# Antibody variants against an ArsR family transcriptional regulator

The target is an ArsR family transcriptional regulator from Halobacteria.

Target sequence: MAGPHTSRLTETFDLLSHPYRRYVLYYLTRESEAVGIDTLAAVIANWDGDGTKTPPGSGRRDVETALRHTHLPKLADAGIVLFGTNADAIEFRATDRFDRILEETARLDGYMQTAPSE

Starting antibody Fv, numbered sequentially along each chain: VH: QITLKESGPTLVKPTQTLTLTCSFSGFSLSASKVGVGWIRQPPGKALEWLALIFAKGTKSHTTSLKTRLTISKDTSKNQVVLTMTNMDPVDTATYYCARLFRSDIFGSRHFDIWGQGTTVTVSS VL: ELVLTQPPSVSAAPGQKVTISCSGSSSDAEYARISWYQQLPGTAPKLLIYDNDKRASGIPDRFSGSKSGTSATLGITGLQTGDEADYYCGTYIRVDYAVVFGGGTELTVL

All structures and effects on binding described here are computed, and none is measured.

## Y to E at VL position 97

Changing Y to E at position 97, in CDR-L3, makes the design rank far lower than the start. The tyrosine rests against target E91 and hydrogen-bonds to it, whereas the glutamate variant cannot be placed reliably on the target. Repulsion between the two carboxylates is a likely cause. The starting sequence remains the working design.

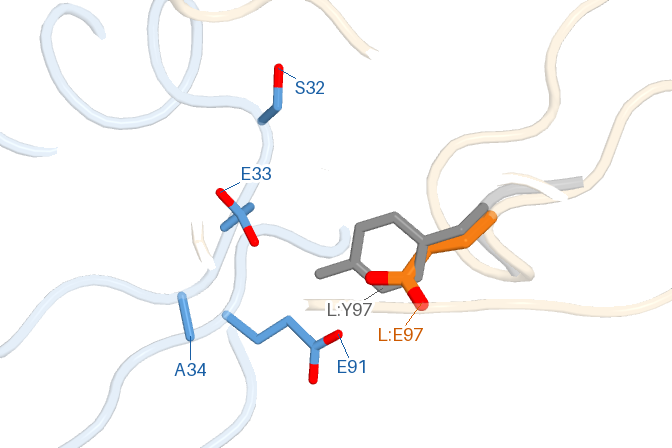
Y to E at VL position 97, overlaid on the earlier pose, with the old side chain gray, the new one orange and target S32, E33, A34 and E91 blue. Each close-up shows one of several predicted models, with close polar atoms joined by dashes; the discussion ignores those that don't recur across predictions.

## K to R at VH position 33

With K to R at position 33, in CDR-H1, computed binding goes up. The lysine only grazes target R30, S32, P116 and S117, while the arginine forms a salt bridge with target E118. Both side chains are positive, so the gain probably reflects arginine's longer reach and its flat guanidinium group, which pairs well with a carboxylate. The mutation joins the working design.

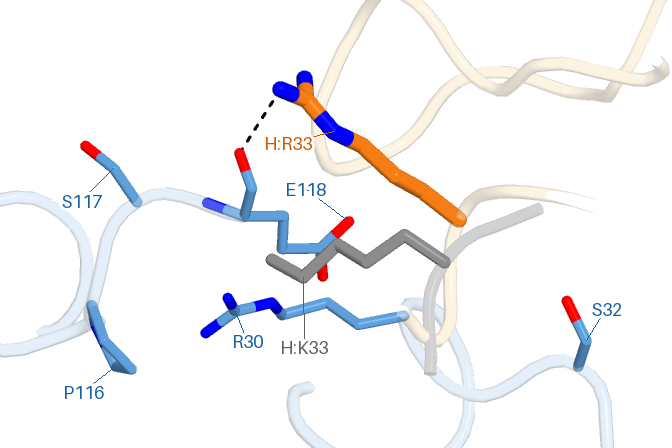
K to R at VH position 33, with target R30, S32, P116, S117 and E118.

## R to E at VL position 94

The CDR-L3 mutation R to E at position 94 is computed to be strongly unfavorable. In the working design, the arginine hydrogen-bonds to the backbone of target L28 and E31 and lies against target F92. With glutamate, no dependable binding arrangement emerges. This shorter, negative side chain cannot donate hydrogen bonds to backbone carbonyls, which may explain the loss. VL R94 stays.

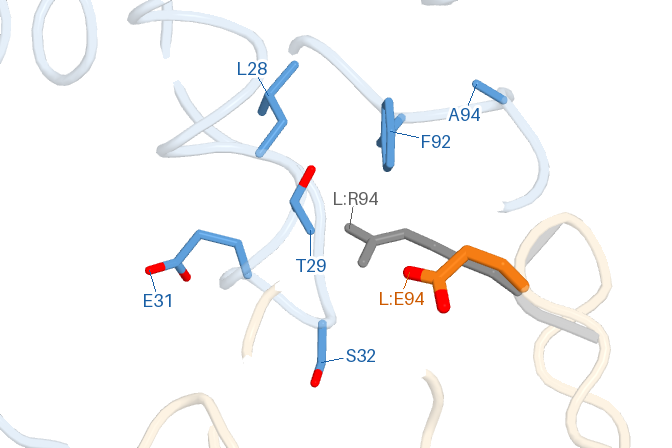
R to E at VL position 94, overlaid on the earlier pose, with target L28, T29, E31, S32, F92 and A94.

## R to M at VH position 109

Computed binding goes down with R to M at position 109, in CDR-H3. The arginine hydrogen-bonds to the backbone of target R30 and to target S32, against which it also sits. Methionine merely brushes that serine. Nearby, VH R102 loses its hold on target R30, although VL R94 gains contact with target T29. Methionine offers length without hydrogen-bond donors, suggesting that arginine's polar tip matters here. The working design is unchanged.

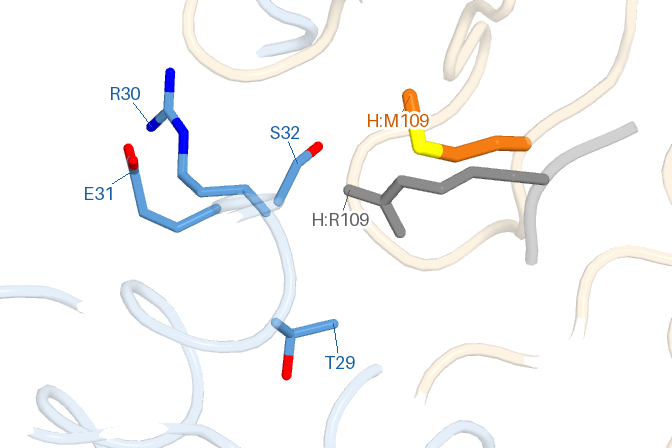
R to M at VH position 109, with target T29, R30, E31 and S32.

## T to R at VH position 58

A design carrying T to R at position 58, in CDR-H2, ranks far lower. The threonine nestles against target E33 and hydrogen-bonds to it through both backbone and side chain. Arginine keeps the packing and the backbone bond, gives up the side-chain bond and adds a salt bridge to target E91.

Elsewhere, VL R94 gains a salt bridge to target D96, but VH S32 and R109 lose hydrogen bonds to target S32, and VH F54 loses contact with target E33. The bulky side chain may disturb its neighbors more than the new charge pairs can repay. The threonine is retained.

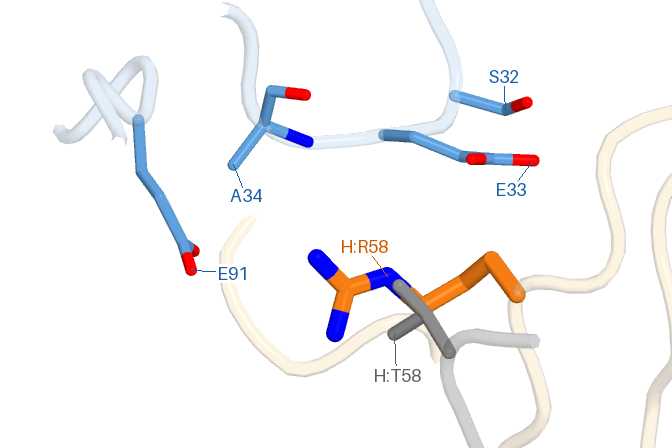
T to R at VH position 58, with target S32, E33, A34 and E91.

## R to G at VH position 109

Mutating R to G at position 109 sends computed binding sharply down. Glycine has no side chain to replace arginine's hydrogen bonds to target S32 and the R30 backbone, and the position of this variant on the target is uncertain. The drop is larger than with methionine, perhaps because glycine also removes bulk and makes CDR-H3 more flexible. The working design keeps its arginine.

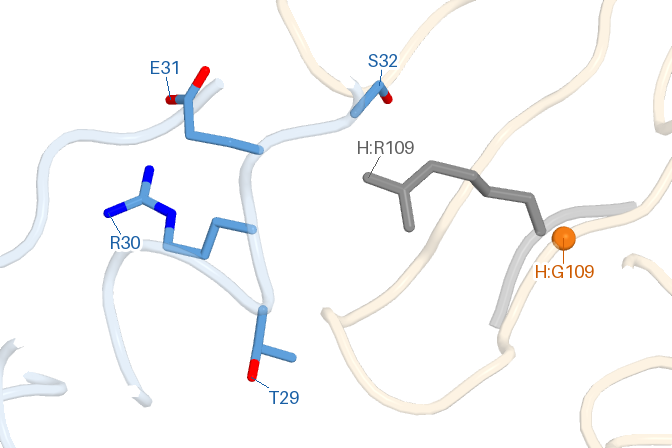
R to G at VH position 109, overlaid on the earlier pose, with target T29, R30, E31 and S32.

## F to K at VH position 54

In CDR-H2, F to K at position 54 is computed to be highly unfavorable. The phenylalanine ring covers target S32 and E33, and the lysine variant yields no trustworthy model of the complex. A positive charge near a glutamate can look attractive, but this position seems to depend on a broad, rigid packing surface that lysine lacks. The mutation is dropped.

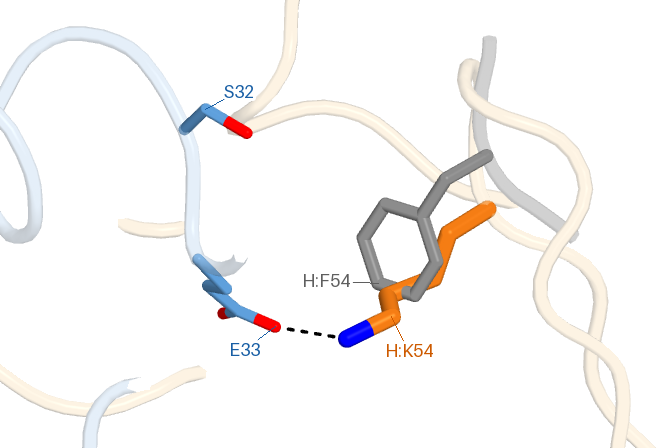
F to K at VH position 54, with target S32 and E33.

## R to Q at VH position 102

The ranking hardly moves with R to Q at position 102, in CDR-H3. The arginine leans on target R30, hydrogen-bonds to its backbone and forms a salt bridge with target E118, but it also puts a positive charge close to that of R30. Glutamine bonds instead to the backbone of target T29, and the backbone of VH I105 gains a bond to the same residue. Lost attractions may be balanced by new bonds and reduced repulsion. The working design stays as it is.

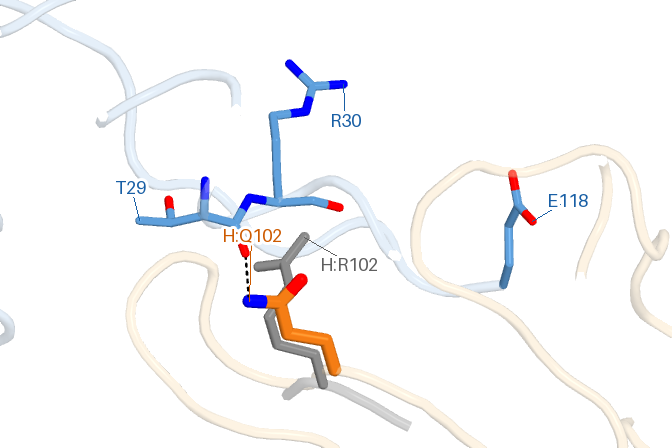
R to Q at VH position 102, with target T29, R30 and E118.

## R to K at VH position 102

With R to K at position 102, computed binding is about the same. Lysine only skims target T29 and R30, without arginine's hydrogen bond or salt bridge, and VH F106 loses contact with target M112. That these losses cost so little suggests the arginine's contacts bring little net benefit. Lysine is not carried forward.

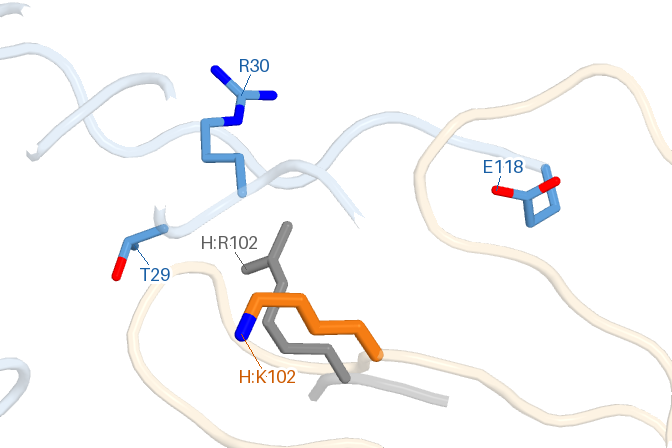
R to K at VH position 102, with target T29, R30 and E118.

## Y to R at VL position 97

Changing Y to R at position 97 makes the design rank far higher. In the working design, the tyrosine now makes only glancing contact with target S32, E33, A34 and E91. Arginine forms a salt bridge with E91 and hydrogen-bonds to the backbone of target S32. VL R94 also gains hydrogen bonds to the backbone of target A94 and T95, plus a salt bridge to target D96.

Glutamate and arginine at position 97 move the prediction in opposite directions, which points to charge complementarity with target E91. This variant becomes the working design.

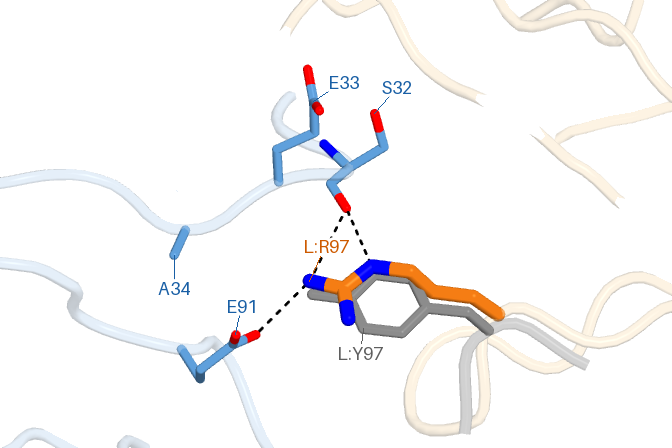
Y to R at VL position 97, with target S32, E33, A34 and E91.

## R to H at VH position 102

The mutation R to H at position 102 is computed to be roughly neutral. Histidine still rests on target R30, but the hydrogen bond, the close like charges and the salt bridge to target E118 all disappear. VH I105 trades target M112 for T29 and Q113, while VH S32 loses a bond to target S32 and VH R33 loses its packing with target E118. Position 102 appears tolerant, and the working design retains arginine.

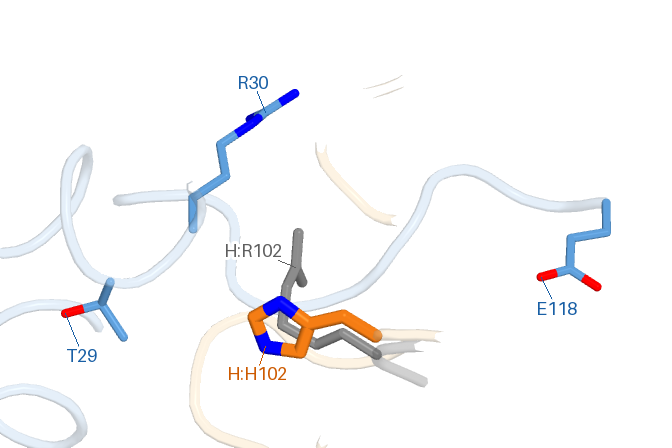
R to H at VH position 102, with target T29, R30 and E118.

## D to E at VH position 104 and I to T at VH position 105

Together, D to E at position 104 and I to T at position 105 are computed to be favorable. The aspartate has no stable target contact, and the glutamate only just reaches target R30 and M112. The isoleucine lies against target R30, Y111 and M112, whereas threonine lightly touches target R100 and E103.

The clearer gains are next door in CDR-H3. VH F106 adds packing against target R30 and a backbone hydrogen bond to target R100, and VH G107 bonds backbone to backbone with target T29. Meanwhile, VH S32 loses its bond to target S32, and VL Y31 loses contact with target D96. The loop may settle into a better fit, though neither mutation can be credited alone. Both enter the working design.

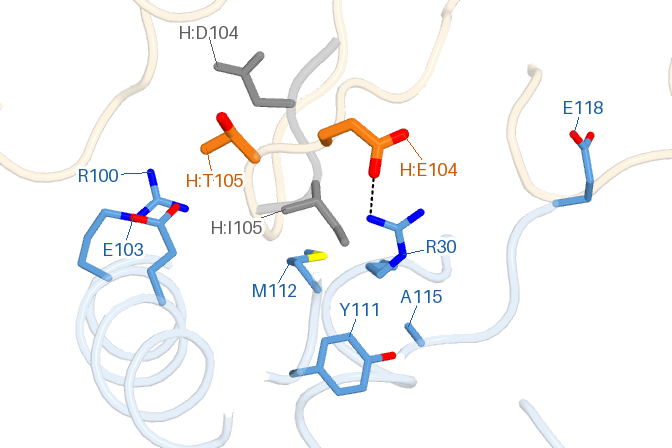
D to E at VH position 104 and I to T at VH position 105, with target R30, R100, E103, Y111, M112, A115 and E118.

## T to I at VH position 58 and Y to L at VL position 31

Combining T to I at VH position 58 with Y to L at VL position 31 brings computed binding down steeply. Isoleucine preserves the packing and backbone bond to target E33 but lacks threonine's side-chain bond. In CDR-L1, leucine still contacts target R97 and R100 but loses the hydrogen bonds to them. The backbone pairing of VH G107 with target T29 also goes. Lost polar contacts are a plausible cause, but the effects of the mutations cannot be separated. Neither is kept.

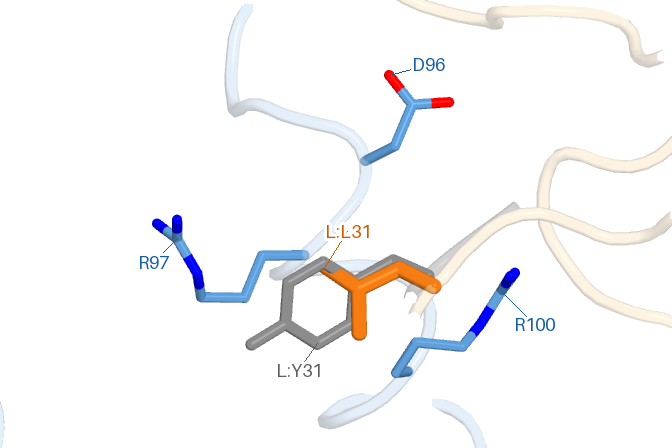
Y to L at VL position 31, with target D96, R97 and R100.

## T to K at VH position 58

A design with T to K at position 58 ranks about level with the working design. Like arginine earlier, lysine keeps the packing and backbone bond to target E33 and trades the side-chain bond for a salt bridge to target E91. VH E104 gains contact with target P116, and VH F106 loses contact with target M112.

The direct contacts do not explain why lysine fares better than arginine. Its slimmer tip may be easier to accommodate, but the working design has also changed in between. Threonine stays.

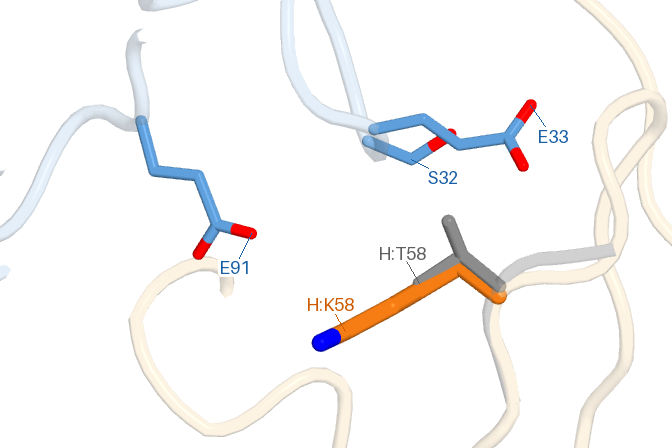
T to K at VH position 58, with target S32, E33 and E91.

## The final design and what the predictions favor

The best design ranks far higher than the start. It carries K to R at position 33, D to E at position 104 and I to T at position 105 in VH, and Y to R at position 97 in VL.

Final sequence: VH: QITLKESGPTLVKPTQTLTLTCSFSGFSLSASRVGVGWIRQPPGKALEWLALIFAKGTKSHTTSLKTRLTISKDTSKNQVVLTMTNMDPVDTATYYCARLFRSETFGSRHFDIWGQGTTVTVSS VL: ELVLTQPPSVSAAPGQKVTISCSGSSSDAEYARISWYQQLPGTAPKLLIYDNDKRASGIPDRFSGSKSGTSATLGITGLQTGDEADYYCGTYIRVDRAVVFGGGTELTVL

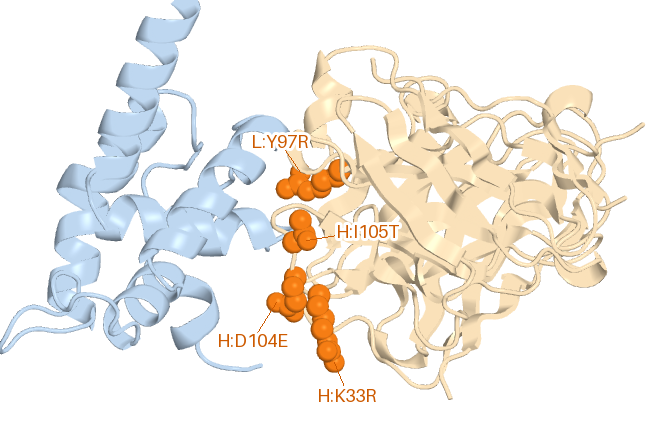
The final complex, with the target pale blue, the binder pale orange and side chains that differ from the start as orange spheres.

The predictions favor positive, hydrogen-bonding side chains in CDR-L3, with VL R97 facing target E91 and VL R94 facing target D96 and D99. They also favor arginine at VH 109, which bonds to the target R30 backbone. Arginine is preferred to lysine at VH 33, although its salt bridge does not persist in the final model.

Aromatic residues supply much of the modelled packing. VH F54 covers target S32 and E33, and VL Y31 lies against target R97 and R100. VH F106, never varied here, sits among helical target residues including Y26, L102 and M112. The backbone of VH 55 to 58 grips target E33, with threonine or lysine acceptable at position 58. In CDR-H3, E104 and T105 are favored as a pair, while position 102 accepts R, Q, K or H.

The predictions argue against glutamate at VL 94 or 97, methionine or glycine at VH 109, lysine at VH 54, arginine at VH 58, and the combination of VH I58 with VL L31.